# Reading the interface of a minibinder for TRAP

The binder covers an edge strand of the bacterial signal transduction protein TRAP, along with the helical surface beside it. An 85-residue minibinder, it pairs its first strand with the target's edge and rests its third helix nearby. All structures and binding outcomes here come from computational prediction, not from measurement.

Target sequence: MITVNIYYSGNKGNARKFAEEMNRTGIVDRIKAQPGNTRYEYFIPVDDPETILLIDSWENQEAIDKHHASEMISEITELREKYDLRMKVERYVSDELGEHDAKFIRE

Starting binder: RRVLSFEELEELLENRPSNIRLLAADVYGRPEEDEVYLNQIFEDADGEVLEGFVDWEDILDEVGGDEEAARARARRLINAAAAYI

Here is the predicted structure of the unmutated complex.
């Protein structure tokens, strides 16, 4: 599983308006219906209400690549531009309990 | 790690090759205010880490100091970078 965290920031209120429009226009529902999407949720940091975190998770890179080839990317890009957003992106791959963690359970 | 030239980064963003994946990014731009910042980290098919960085001065230099051309070029690059996300 691959998770991409996207931190959106901008002028006061713009990141929230962006997230609201993404939901209201049905783009989020369309993304969640794409094969391999496992998560697409917006969050507000407790101590930074002008930032919106998107947690965007997919089964594998092929699912991400198909999403990026879809017409939705143009729609999303237009909304990002409309609200003049800065984006910070971090990609993660799921990890499992390693042998290091497992040995703290023994004895 | 390999540092991409401006032309290499531009081609990567515009062509979006399927064997390259984005690892991290910091992307924003207000070309009308001469503010552009693209910093992106990719991984190629061989596992090599690629880094691309472009700011307003890089774009202005590329177009020979033509501010109007630089703004048009910057808008295209920001959109291409955003579409890769």
């Amino acid at each position: 599983m691959i998770t991409v965290n996207i931190y959106y920031s901008g002028n006061k209120g713009n990141a929230r308006k962006f997230a609201e429009e993404m939901n209201r226009t049905g783009i989020v529902d369309r993304i969640k219906a794409q094969p391999g999407n496992t998560r697409y949720e917006y969050f507000i940091p407790v101590d930074d209400p002008e930032t919106i975190l998107l947690i965007d998770s997919w089964e594998n890179q092929e699912a991400i690549d198909k999403h990026h080839a879809s017409e939705m990317i143009s729609e999303i890009t237009e909304l990002r531009e409309k609200y003049d957003l800065r984006m910070k992106v971090e990609r993660y791959v799921s990890d499992e309990l390693g042998e290091h963690d497992a040995k703290f359970i023994r004895e | 790690r390999r540092v991409l030239s401006f032309e290499e980064l531009e081609e990567l963003l515009e062509n979006r090759p399927s064997n390259i994946r984005l690892l991290a990014a910091d992307v924003y731009g207000r070309p009308e205010e001469d503010e552009v910042y693209l910093n992106q980290i990719f991984e190629d098919a061989d596992g090599e880490v690629l880094e691309g960085f472009v700011d307003w001065e890089d774009i202005l230099d590329e177009v020979g100091g033509d501010e109007e051309a630089a703004r048009a070029r910057a808008r295209r690059l920001i959109n291409a970078a955003a579409a890769y996300i």

Every mutation is made in the binder. Each mutant is compared with the baseline, the best design up to that point.

## 1. Mutant at position 22

What happens with alanine in place of Leu22, a first-strand residue that only grazes the target's Val89 and Arg91?

Result: The mutation is predicted to impair binding severely, and no reliable pose emerges. With so little target contact, the leucine may matter mainly for supporting the binder's own strand.

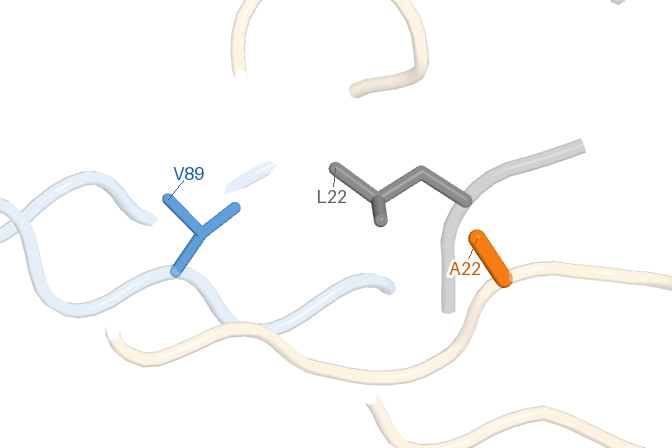
Alanine in place of Leu22 near the target's Val89, with old side chains in gray, new ones in orange and target residues in blue. These views use one predicted model apiece and draw its polar contacts as dashes; the text follows the consensus of the predictions, so the two can differ.

## 2. Mutant at positions 23 and 24

Leu23 forms a backbone hydrogen bond with the target's Arg91, and Ala24 brushes its Val89. What do valine in place of Leu23 and lysine in place of Ala24 do?

Result: Predicted binding is essentially unchanged, so the baseline stays. Val23 keeps the backbone bond, and Lys24 only skims the target's Val89 and Glu90.

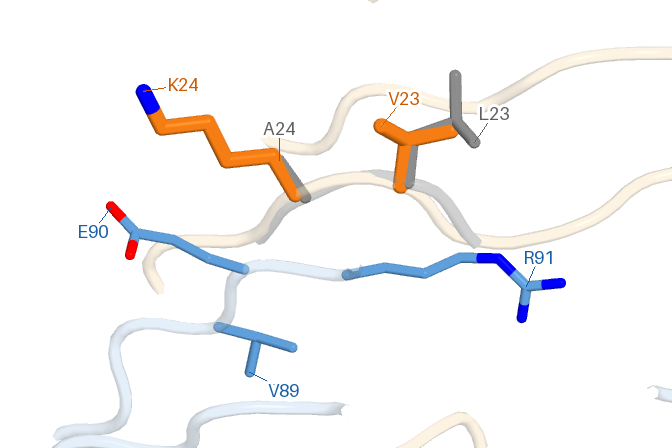
Valine at 23 and lysine at 24, with the target's Val89, Glu90 and Arg91.

## 3. Mutant at position 79

Asn79, on the third helix, lightly touches the target's Thr77 and Glu81. How does arginine in its place fare?

Result: This is predicted to improve binding, and Arg79 enters the baseline. It forms a salt bridge with Glu81, probably because it offers the reach and positive charge that asparagine lacks.

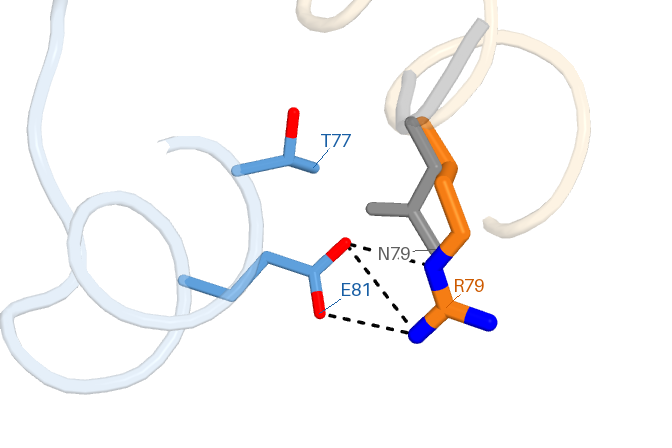
Arginine in place of Asn79, with the target's Thr77 and Glu81.

## 4. Mutant at position 23

What follows from tyrosine in place of Leu23, the backbone partner of the target's Arg91?

Result: Tyrosine is predicted to impair binding. The backbone bond survives, so the contacts do not explain the loss; the ring may be too bulky here.

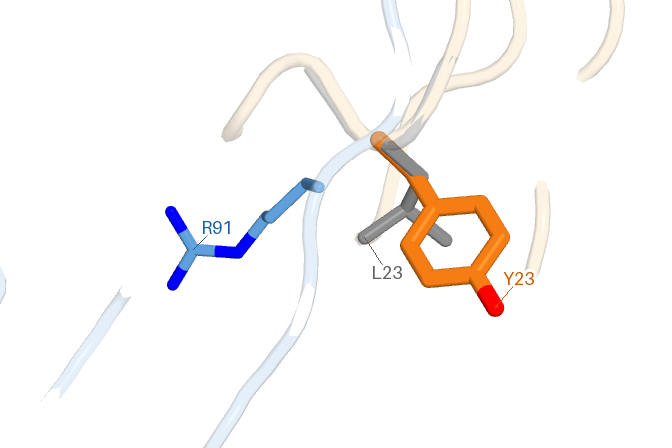
Tyrosine in place of Leu23, with the target's Arg91.

## 5. Mutant at position 22

What about lysine in place of Leu22, at the fringe of the target's Val89 and Arg91?

Result: The mutation is predicted to impair binding sharply, leaving no dependable pose. Since neither alanine nor a long charged chain substitutes, the position seems to need hydrophobic bulk.

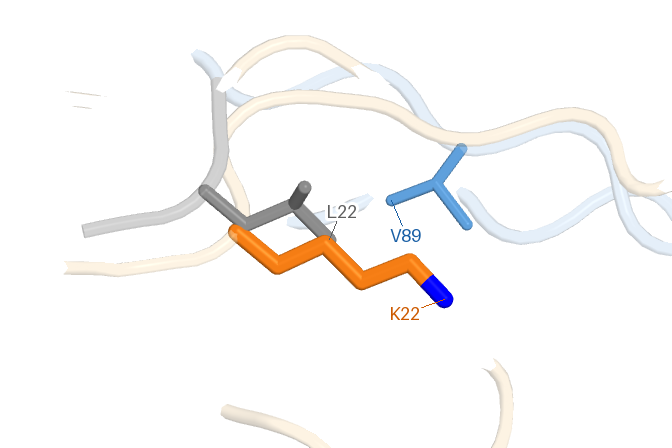
Lysine in place of Leu22 near the target's Val89, with the mutant laid onto the earlier pose.

## 6. Mutant at positions 24 and 82

Ala24 brushes the target's Val89, while Ala82, on the third helix, hydrogen-bonds through its backbone to the target's Arg80. What comes of arginine in place of Ala24 and leucine in place of Ala82?

Result: The pair is predicted to improve binding, and both join the baseline. Arg24 lies against the target's Glu90 and hydrogen-bonds to the backbone of its Arg91. Leu82 keeps the backbone bond and nestles against the target's Arg80, Glu81 and Met87.

Elsewhere, the binder's Arg16 and Ala83 gain packing on His68 and Thr77 respectively, while its Val27 loses packing on Met87. The longer side chains plausibly fill unused space, but neither can be credited alone.

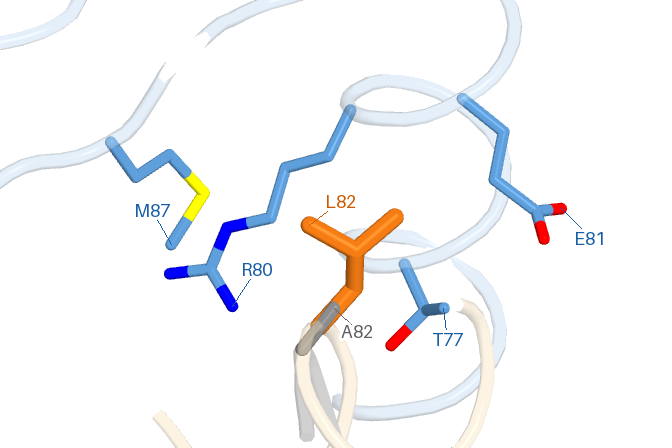
Leucine in place of Ala82, with the target's Thr77, Arg80, Glu81 and Met87.

## 7. Mutant at position 23

Leu23 still pairs with the backbone of the target's Arg91. What is the effect of lysine in its place?

Result: Lysine is predicted to impair binding. The backbone bond holds, but a positive charge now sits close to Arg91, suggesting repulsion. Only valine, another aliphatic residue, has been tolerated here, and it came with a second mutation.

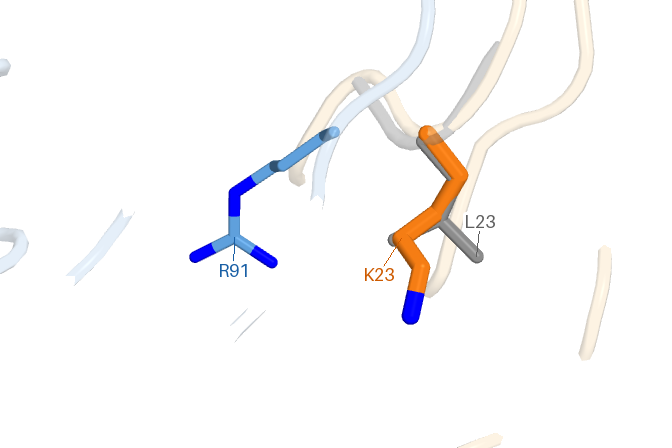
Lysine in place of Leu23, with the target's Arg91.

## 8. Mutant at position 25

Ala25, in the first strand, shares a backbone hydrogen bond with the target's Val89 and sits against it. What does valine in place of Ala25 do?

Result: It is predicted to impair binding greatly. The Val89 contacts persist, but the binder's Arg24 loses its bond to Arg91. The binder's Ile85 also loses packing on Met87, while gaining a backbone bond to Arg80. A branched side chain may crowd the site and displace its neighbours.

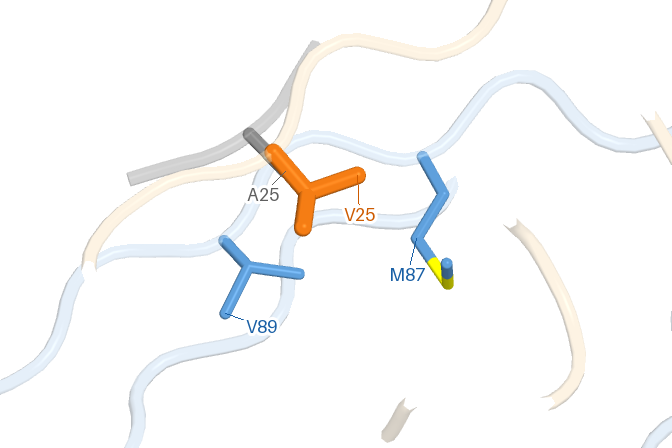
Valine in place of Ala25, with the target's Met87 and Val89.

## 9. Mutant at position 25

And serine in place of Ala25, against the same Val89 of the target?

Result: Serine, too, is predicted to impair binding greatly. The Val89 contacts remain, but packing is lost between the binder's Arg16, Arg79 and Leu82 and the target's His68, Glu81 and Arg80, respectively. Leu82 gains contact with the target's Thr77. Taken with valine, this suggests a site that needs something both small and nonpolar.

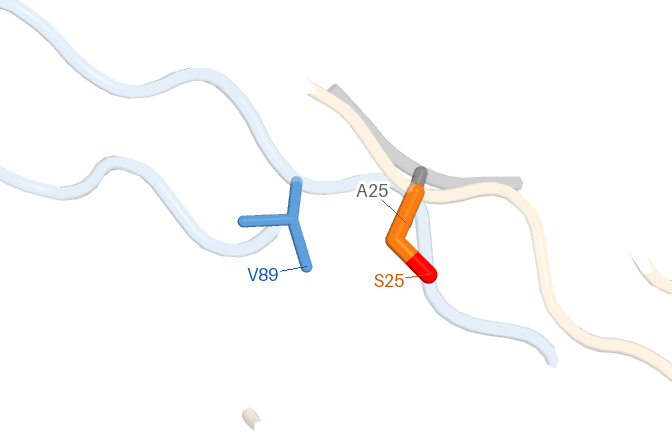
Serine in place of Ala25, with the target's Val89.

## 10. Mutant at positions 16 and 26

Arg16, in a loop, hydrogen-bonds to and leans on the target's His68. Asp26, in the first strand, forms a salt bridge with the target's Arg86 and rests on its Lys88. What happens with leucine in place of Arg16 and isoleucine in place of Asp26?

Result: Together they are predicted to impair binding severely, and the pose changes. Leu16 has no lasting target contact, and Ile26 only grazes the target's Lys88, Val89 and Glu90. Losing polar anchors is the likely cause, though this mutant cannot separate the two mutations.

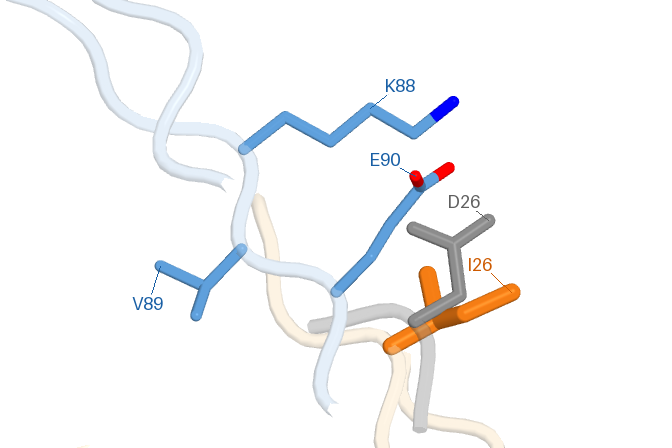
Isoleucine in place of Asp26 with the target's Lys88, Val89 and Glu90, the old binder laid onto the new pose.

## 11. Mutant at positions 22 and 29

Leu22 skims the target's Val89 and Arg91, and Gly29, in the same strand, skims its Asp84. How do phenylalanine in place of Leu22 and alanine in place of Gly29 fare?

Result: The combination is predicted to impair binding. Phe22 presses on Val89 and Arg91, and the binder's Arg24 reaches Tyr92. However, Ala29 has no persistent contact, and the binder's Arg16 and Arg21 lose His68 and Gln61 respectively. Added contact seems to be offset elsewhere, and either mutation could be responsible.

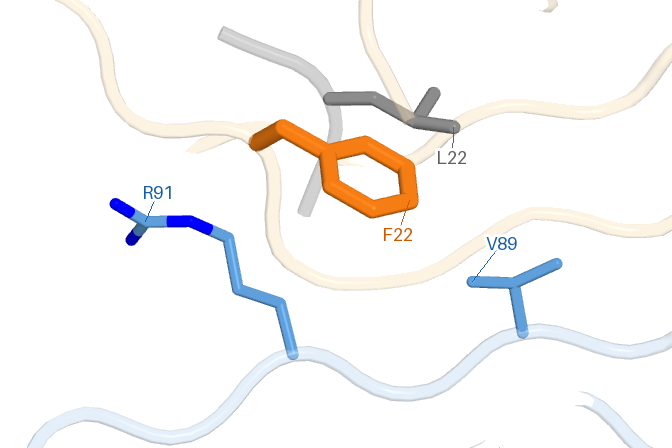
Phenylalanine in place of Leu22, with the target's Val89 and Arg91.

## 12. Mutant at position 26

Asp26 engages the target's Arg86 and Lys88. What does glutamate in its place do?

Result: The swap is predicted to impair binding. Glu26 loses the salt bridge and only brushes the target's Met87 and Lys88, while the binder's Arg16 lets go of His68. The charge is the same, so the extra length probably misplaces the carboxylate.

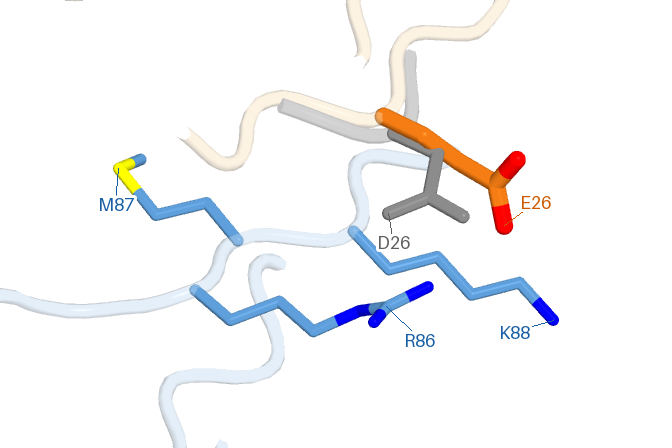
Glutamate in place of Asp26, with the target's Arg86, Met87 and Lys88.

## 13. Mutant at positions 37 and 83

Tyr37, on the second strand, grazes the target's Arg86, and Ala83, on the third helix, rests on its Thr77. What about tryptophan in place of Tyr37 and methionine in place of Ala83?

Result: Predicted binding stays about level, and neither is kept. Both new residues repeat the old contacts. The binder's Leu82 gains Thr77, but its Arg16 loses His68 and its Arg79 loses packing on Glu81, so the bulk appears to bring no net benefit.

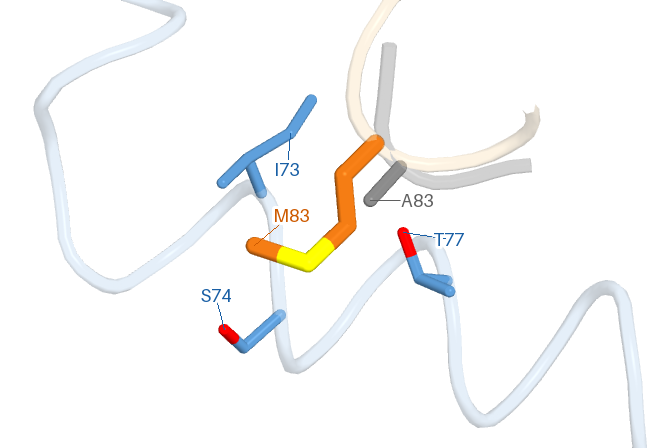
Methionine in place of Ala83, with the target's Ile73, Ser74 and Thr77.

## 14. Mutant at position 12

Leu12, on the first helix, makes no sustained contact with the target. What follows from isoleucine in its place?

Result: The mutation is predicted to improve binding, and Ile12 enters the baseline. It has no sustained target contact either, so the interface offers no explanation. Altered packing within the binder is one possibility.

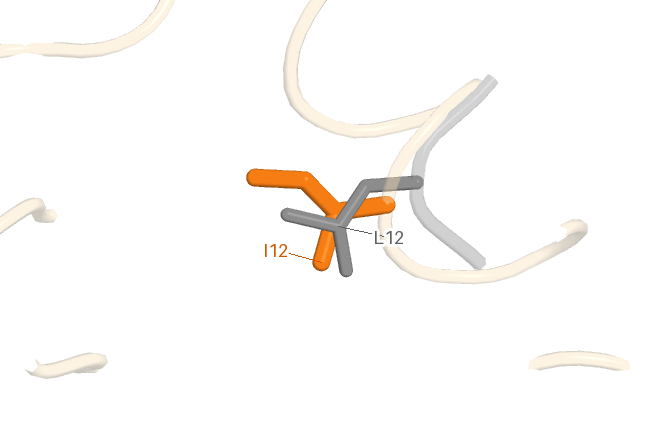
Isoleucine in place of Leu12, with no target residue close enough to draw.

## 15. Mutant at position 26

What does isoleucine in place of Asp26, the partner of the target's Arg86 and Lys88, do on its own?

Result: It is predicted to impair binding drastically, with no trustworthy pose. This mutation therefore suffices for a large loss even with Arg16 intact, probably because a hydrocarbon side chain cannot complement those positive charges.

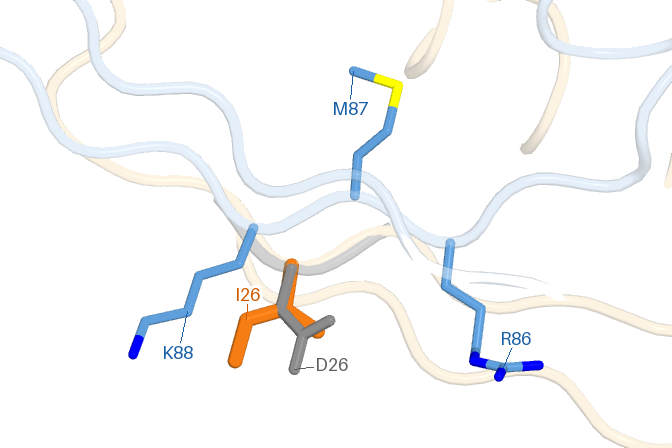
Isoleucine in place of Asp26, with the target's Arg86, Met87 and Lys88.

## 16. Mutant at position 83

How does serine fare in place of Ala83, which sits against the target's Thr77?

Result: Predicted binding hardly moves, and alanine stays. Ser83 keeps the Thr77 contact, although the binder's Leu82 loses packing on Glu81. Together with the methionine mutant, this suggests a permissive position.

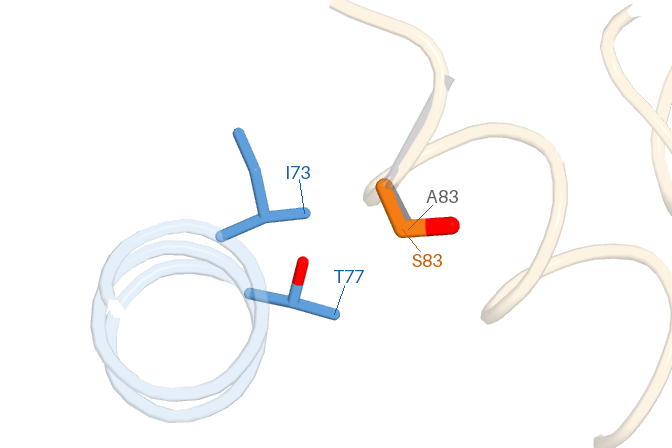
Serine in place of Ala83, with the target's Ile73 and Thr77.

## 17. Mutant at position 26

With Ile12 in the baseline, what does glutamate do in place of Asp26, which contacts the target's Arg86 and Lys88?

Result: It is again predicted to impair binding. Glu26 rests on Lys88 but forms no salt bridge with Arg86. Both glutamate and isoleucine lose ground, which points to a need for aspartate's length as well as its charge.

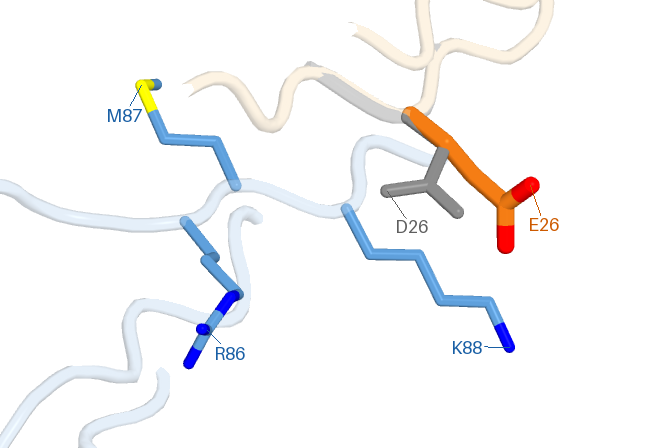
Glutamate in place of Asp26, with the target's Arg86, Met87 and Lys88.

## The best design

Mutant 14 is the best overall, carrying Ile12, Arg24, Arg79 and Leu82. It is predicted to bind far better than the starting design, and its interface is modelled with confidence.

Final binder: RRVLSFEELEEILENRPSNIRLLRADVYGRPEEDEVYLNQIFEDADGEVLEGFVDWEDILDEVGGDEEAARARARRLIRAALAYI

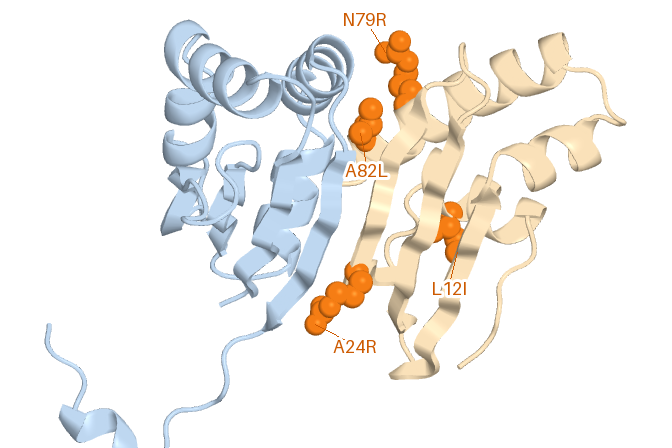
The final complex, with the target in pale blue, the binder in pale orange and side chains that differ from the start as orange spheres.

## What this target wants

The predictions favor a strand whose positions 23, 25 and 27 pair with the backbone of the target's Arg91, Val89 and Met87. Along it, they favor leucine at 22, an aliphatic residue at 23, small nonpolar alanine at 25, and aspartate at 26 to meet the target's Arg86.

Beside the strand, they favor arginine at 79 for the target's Glu81 and, as a pair, arginine at 24 by its Glu90 and leucine at 82 by its Arg80 and Met87. The binder's Arg16 engages Asp65 and His68, and its Ile85 lies against Ile6, Met87 and Val89, though neither is mutated alone. Position 83 appears tolerant, and isoleucine is favored at 12 for unclear reasons.

The predictions argue against alanine or lysine at 22, tyrosine or lysine at 23, added bulk or polarity at 25, and a longer or hydrophobic side chain at 26.